# Side-chain changes in a minibinder against UPF0246 protein DEA30_06785

A methionine, flanked by an isoleucine and a histidine nearby, marked the binding site on UPF0246 protein DEA30_06785 from Mycoplasmatota. The binder was a 74-residue helical miniprotein. All structures and outcomes described here were computed, and none was measured experimentally.

Target sequence: MKIILSPAKTFHPKITHSDDLPHFKREANHLMNMLKKVSPDAIQSSMKLSEKLLTDVIKMIHAYDQTSSKVIYTYHGQAFKSFDVNSLKESDLSFMQDHILILSGLYGVLKPNDGISLYRLEMQDQTLFNLYDYWKPKIGTYLKTYCKDEVIINLASEEYSKVIPSSIKMITLDFIEMIKGRQKRIAMHVKTMRGLCARYLIQNRITSIDDIKMITLNGYSYDSKRSTADLFVFTKEV

Starting binder sequence: VEFDPEQRRLFREARQYVLEDLEEARENNGSVDPEDIRDVVREFVEDYVDEDDREIAEAFFAQLLAEMEALFLQ

A model of the two together, with the target as the first chain:
Amino acid sequence: MKIILSPAKTFHPKITHSDDLPHFKREANHLMNMLKKVSPDAIQSSMKLSEKLLTDVIKMIHAYDQTSSKVIYTYHGQAFKSFDVNSLKESDLSFMQDHILILSGLYGVLKPNDGISLYRLEMQDQTLFNLYDYWKPKIGTYLKTYCKDEVIINLASEEYSKVIPSSIKMITLDFIEMIKGRQKRIAMHVKTMRGLCARYLIQNRITSIDDIKMITLNGYSYDSKRSTADLFVFTKEV
Amino acid sequence: VEFDPEQRRLFREARQYVLEDLEEARENNGSVDPEDIRDVVREFVEDYVDEDDREIAEAFFAQLLAEMEALFLQ
């Protein structure tokens, strides 16, 4: 079983050195070399950056490939905070390395121990070109080879997971809150649940679809009435 | 704009995350300026309020921004 996560836009300041190279390191280097040639004004307008964020992005571009930090420790977004890699046991970390994949606008797809530099390039950014068209065939081929017939659990956002070709079968996990019969999806709570669920799958060695349907976590449980064969909806009564 | 009980709960939660992020930024960089506050507030408003609820999103943003500016721009 493989588990797919979105990247984060924010990074932990501490460097956790890695000698592991991303599978698409060559492609990431090409994209970054192209970014180095884009004017700061064009970057600012296309990525819709404040003046201060632009300064940070330019620093990251010029510092590219000077450090290599394990991606699972480096991403600092809410899904990664709730995943809480620092509290996992060594046996959990070994299992995680073989079962988690992380999408990235710059690197395409990452394993947890792959070394990255800090960057700003979202899959939906048009700064260079359509990154979905660039990455879709490459990611599709990678997933067919690496995942083979394994079940793929999608815990990535739609903005990222739509880079994956429709020929790749996945089961998407969704998390909704029920308030007096009315459905509500709060993006922050969904991000939290993606991290907690990924953590739960790793810690409990969950590798079967039936076991996924049995998960109860943070007040969420499987809702068969709202679910389909490729979409598992978990509901929480608030 | 007046928040309903669920919106008030989400506002308090968002406020706590914004506060923690800005305090961390101040610890790491020594200071927090108006652009930092605006960027962090916008990020968390987007995570708590659907963009279709523009009136509520603008109210969250305006109130969080005012509270954080009062705390950090002294």

In the starting model, helix 1 of the binder ran past target I179, I186, H189, M188 and K81. Helix 2 met target S50 through L53 at one end and target M188 and K191 at the other. Each mutant was built on, and compared with, the best design so far. All mutations refer to the binder.

## The M188 patch and the P13 loop

E6H+Y17H+Y48F was predicted to strengthen binding. In helix 1, H6 lay against target I179 as the glutamate had, while H17 only grazed target Q78 and M188, where the tyrosine had packed on the methionine. In helix 2, F48 kept its contact with target M188 but lost that with I186. Removing a charge and a hydroxyl beside nonpolar side chains may have helped, although the contacts themselves did not explain the gain. All three mutations were carried forward.

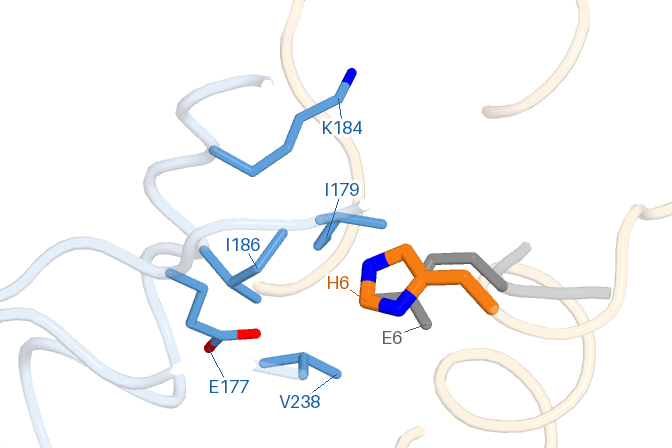
E6H beside target I179, K184 and I186, with the old side chain in gray, the new one in orange and target residues in blue. In every panel, a dashed line is a polar contact in that particular model; a bond that most other predictions lack is treated as absent in the text.

With E24H+N28L+F48S, predicted affinity fell far below that of the best design so far. In helix 1, H24 exchanged the glutamate's hydrogen bond to target H76 for one to the backbone of target F11, and packed against target P13 and H76. L28 also settled on the proline. S48, however, scarcely reached target I186 and M188, and binder D33 lost its salt bridge to target K52. Stripping the aromatic ring from the methionine was a plausible cost, which new contacts elsewhere did not offset.

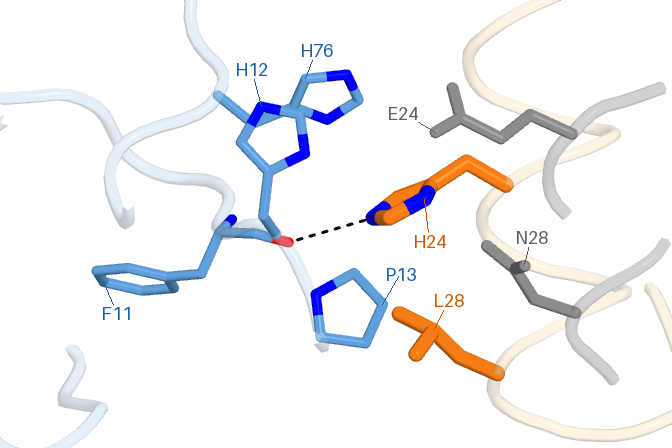
E24H+N28L near target F11, H12, P13 and H76.

Introduced into the best design so far, H17D+N28Y severely impaired modelled binding. Y28 packed on target P13, which the asparagine had only brushed. D17 retained just a marginal contact with target M188, and binder D21 lost its salt bridge to target K81. A carboxylate beside the methionine, one turn from another aspartate, may have been unfavorable.

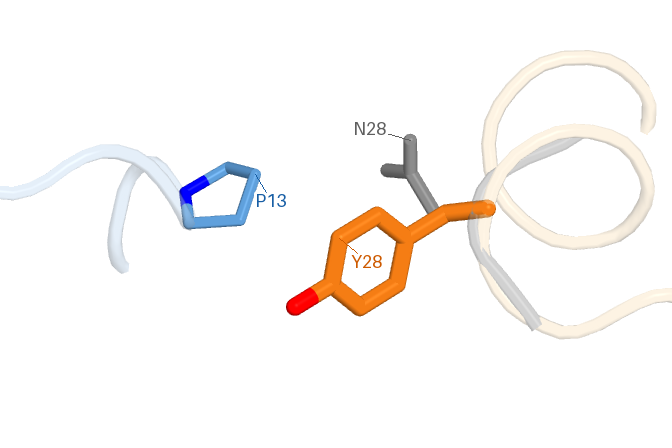
N28Y next to target P13.

The H17Q+E46M mutant was computed to be strongly destabilizing for binding. Q17 kept a faint contact with target Q78 and none with M188. Position 46, in helix 2, had no persistent target contact as either residue. Such small changes did not account for so large a loss, although this result and the preceding one were consistent with a preference for a ring at position 17.

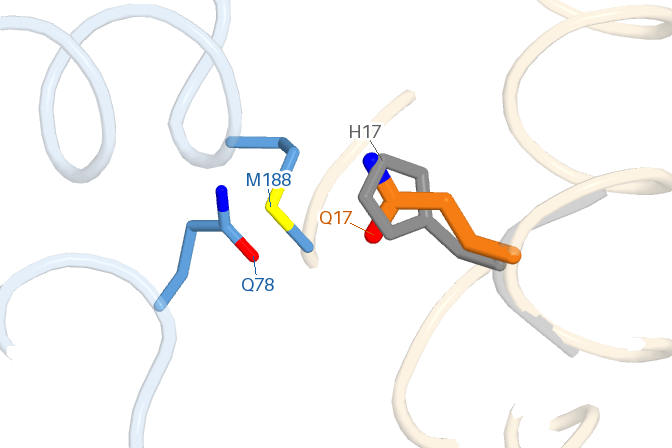
H17Q with target Q78 and M188.

According to the structural model, N28W+D53E increased binding. W28 spread across target H12, P13 and H76, whereas leucine and tyrosine had packed only on the proline. E53, in the loop after helix 2, preserved the aspartate's salt bridge to target K184. The broad indole, well suited to covering neighboring rings, was the likelier source of the gain, but it was not tested alone. Both mutations were kept.

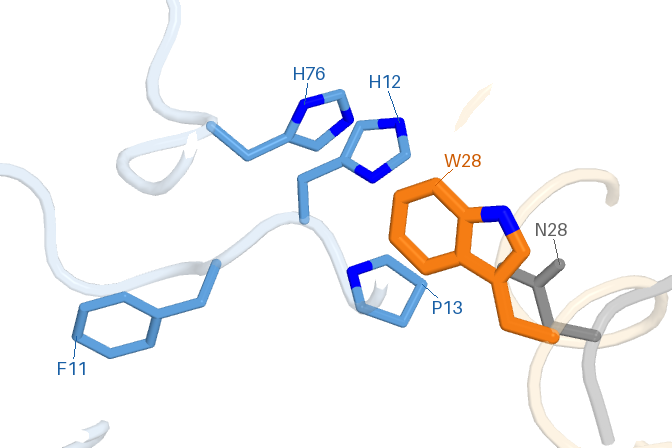
N28W with target F11, H12, P13 and H76.

## Helix 1 and the helix contacts around K52

L10M+E24Q was predicted to weaken binding. In helix 1, M10 maintained the leucine's packing on target I186 and extended to target H189. Q24 lost the hydrogen bond to target H76 and hardly met that residue, while binder E35 no longer packed on target K52. The amide appeared to be a poorer partner for the histidine than the carboxylate, though the more flexible methionine could also have contributed.

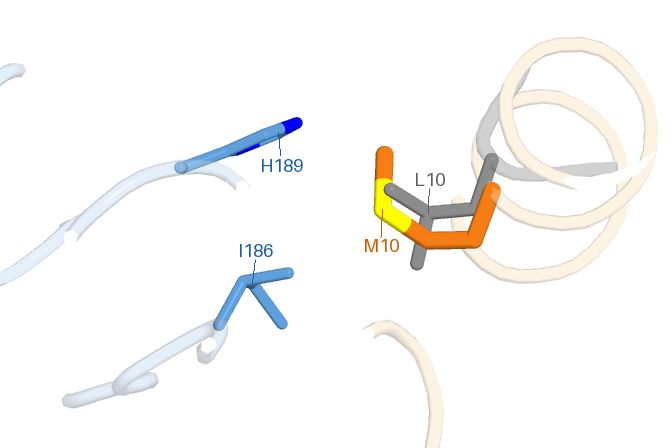
L10M beside target I186 and H189.

Predicted affinity dropped steeply with L10I+E13K+E35L, and the mutant could not be placed reliably on the target. Previously, L10 had packed on target I186 and E13 had hydrogen-bonded to target H189. E35, in helix 2, had hydrogen-bonded to target S50 and the backbone of target E51 and K52. Leucine cannot form such bonds, lysine reversed the charge at position 13, and β-branched isoleucine suits helices less well than leucine. Any of these could have mattered.

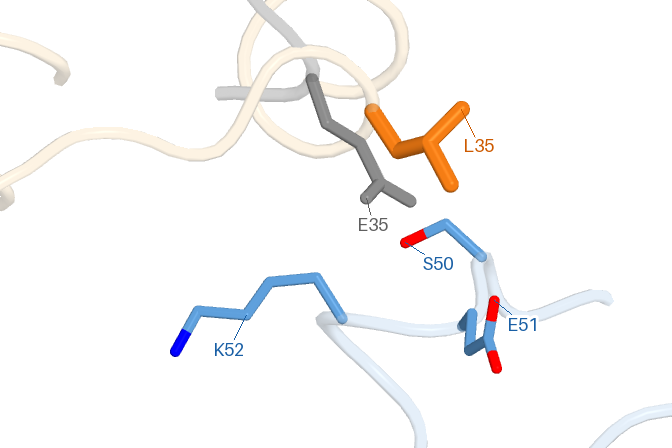
E35L near target S50, E51 and K52.

Placed in the best design so far, V18A+V40T left modelled binding essentially unchanged. Neither position 18 in helix 1 nor position 40 in helix 2 made a lasting target contact before or after mutation, which probably explained the tolerance. The mutations were not retained.

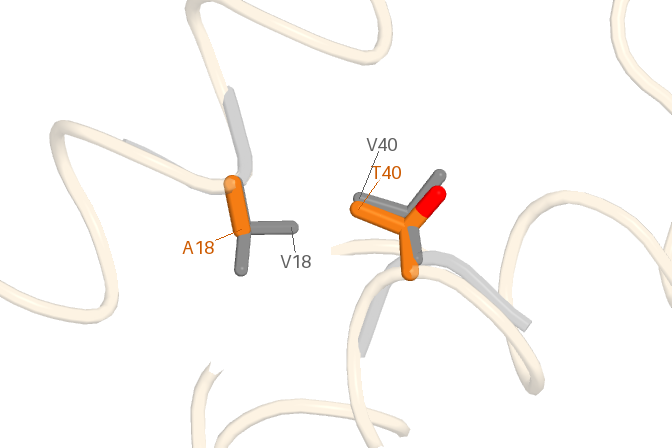
V18A+V40T, with no target residue close enough to be drawn.

## The H76 and K184 edges

The E24L+E53A mutant was computed to destabilize binding substantially. L24 rested against target H76 but could not hydrogen-bond to it, and binder W28 lost its packing on target H12 and H76. This suggested that E24 helped to seat the neighboring tryptophan. A53 gave up the salt bridge to target K184, and although binder D50 paired with that lysine instead, the mutant was not rescued.

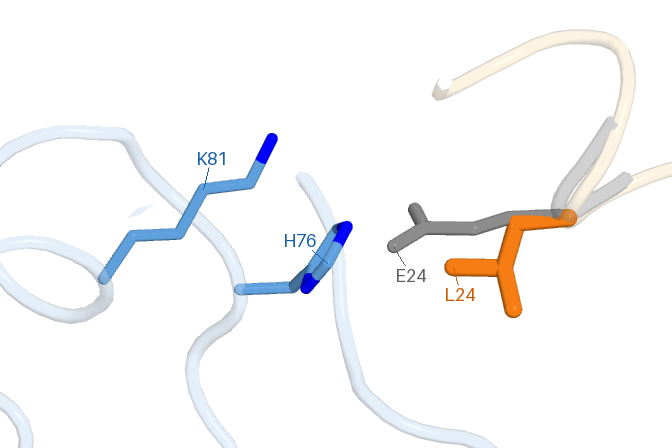
E24L with target H76 and K81.

In the structural model, R9K+E53Y greatly decreased binding. R9, in helix 1, had only skimmed target V238, and its replacement made no regular contact. Y53 likewise found no steady partner in place of the salt bridge to target K184. Because the arginine had been peripheral, loss of the acid at position 53 was the more probable cause.

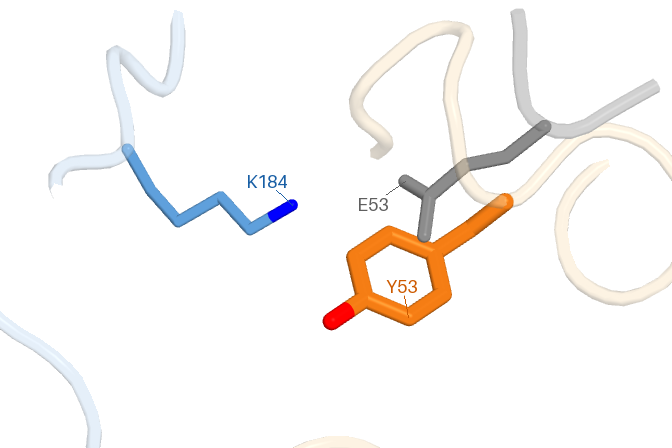
E53Y near target K184.

H6W+D47Y+E53W was predicted to weaken binding drastically, with no dependable binding mode emerging. H6 had packed on target I179, and E53 had paired with target K184. D47, in helix 2, had combined main-chain hydrogen bonds to target A187 and M188 with packing on the methionine and a salt bridge to target K191. The mutant thus removed acids facing lysines and added bulky rings that may not have fitted. The individual effects could not be separated.

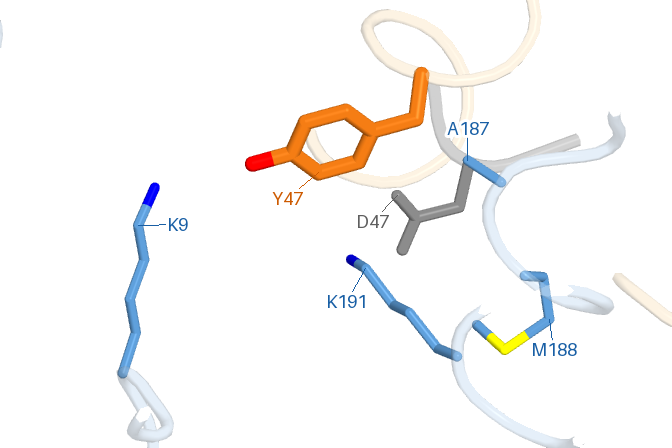
D47Y laid onto the earlier design's pose, near target A187, M188 and K191.

## The K52 loop and the face of helix 1

With D36N+F44I, both in helix 2, predicted affinity rose above that of the best design so far. N36 still packed on target K52 but no longer formed a salt bridge, and I44 only grazed target M188, on which the phenylalanine had packed. Binder D33 also lost its salt bridge to target K52, and binder E35 its hydrogen bond to target S50. Meanwhile, binder F48 gained packing on target I186, and binder E24 on target H76. The smaller residue at position 44 may have let the helices settle more closely, but the direct contacts offered no clear explanation. Both mutations were carried forward.

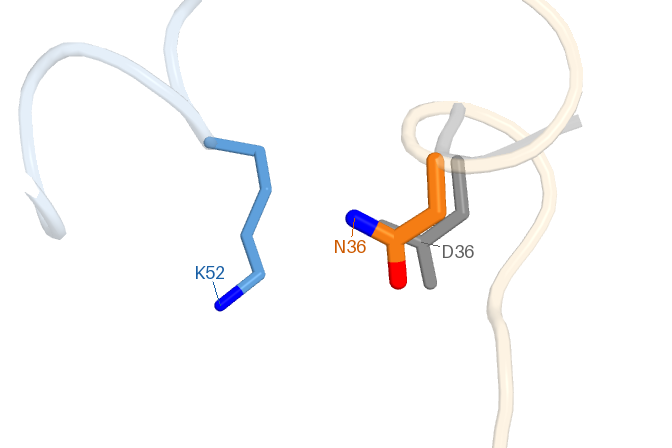
D36N beside target K52.

Added to the best design so far, R9T+E35Q did not appreciably alter modelled binding. T9 lost the arginine's slight contact with target V238. Q35 packed on target S50 and K52 without the glutamate's hydrogen bond to the K52 backbone, and binder F48 slipped off target I186. Neither original charge seemed essential in this background, and the mutations were not kept.

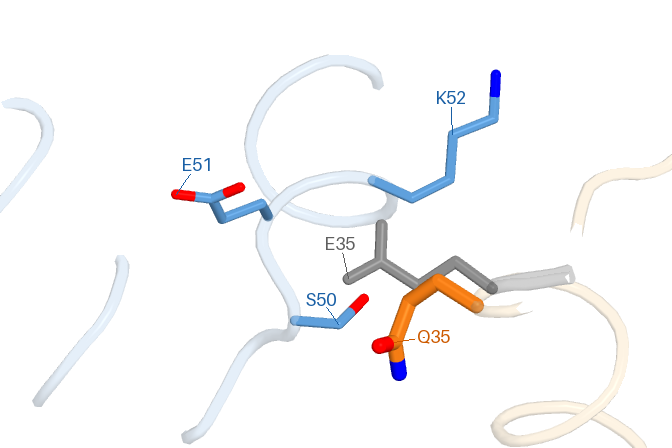
E35Q with target S50, E51 and K52.

The R9Y+L10N mutant was computed to be highly destabilizing for binding. Y9 made no consistent target contact, and N10 barely reached target I186 and H189. Since position 9 had tolerated threonine, the likelier cause was the replacement of leucine by a polar side chain that covered the target's isoleucine poorly.

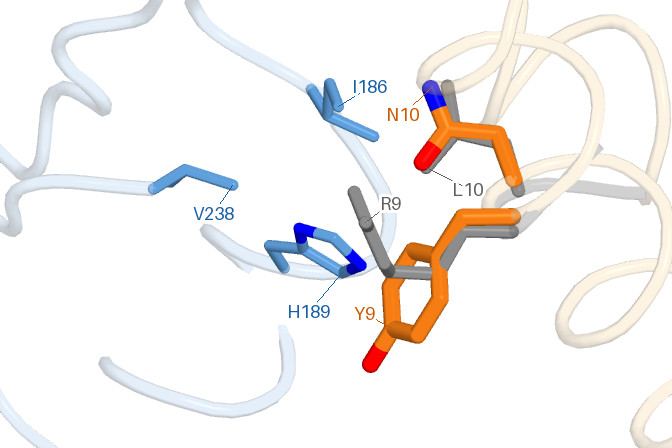
R9Y+L10N near target I186, H189 and V238.

According to the model, E13L+D21I sharply decreased binding and left the binder's position uncertain. Both sites lay in helix 1, where E13 had hydrogen-bonded to target H189 and D21 had formed a salt bridge with target K81. Aliphatic side chains could supply neither interaction, which probably left these polar target residues without partners.

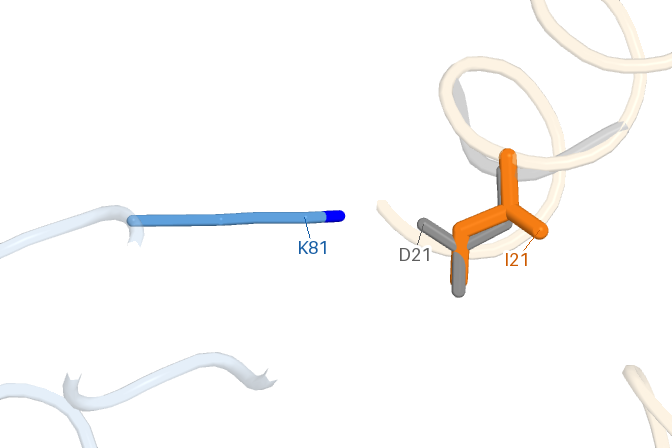
D21I laid onto the earlier design's pose, near target K81.

## The whole interface

The best design overall carried E6H+Y17H+N28W+D36N+F44I+Y48F+D53E. It was predicted to bind far better than the starting design, and its interface was modelled with confidence.

Final binder sequence: VEFDPHQRRLFREARQHVLEDLEEAREWNGSVDPENIRDVVREIVEDFVDEDEREIAEAFFAQLLAEMEALFLQ

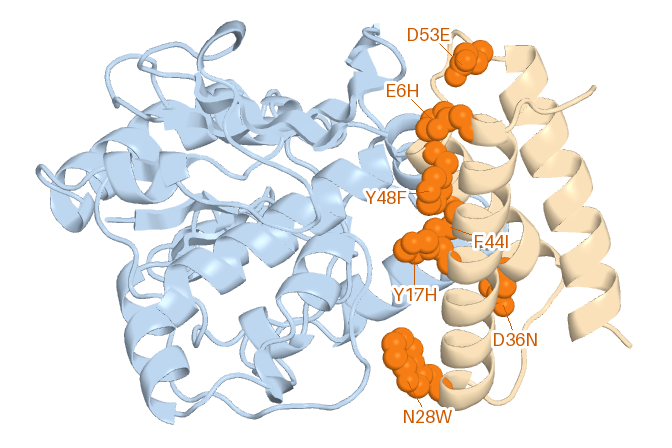
The final complex, with the target in pale blue, the binder in pale orange and the side chains that differ from the start as orange spheres.

The predictions favored nonpolar cover for target I186 and M188, supplied by binder L10 and F48, with histidines at binder positions 17 and 6 against target M188 and I179. At the far end of helix 1, they favored a tryptophan at position 28, broad enough to span target H12, P13 and H76.

Around these contacts, the predictions favored acids facing the target's histidines and lysines: binder E13 at target H189, D21 at K81, E24 at H76 and K81, D47 at K191, and E53 at K184. Target K52 was the exception, where packing by neutral binder N36 or Q35 appeared sufficient. Binder D39, which met target S50 and L53, was never varied.

Because every mutant combined several changes, these assignments remained inferences. On that basis, the changes to avoid were small polar residues at binder positions 10 and 48, aspartate or glutamine at 17, and loss of the acid at 13, 21, 24, 47 or 53.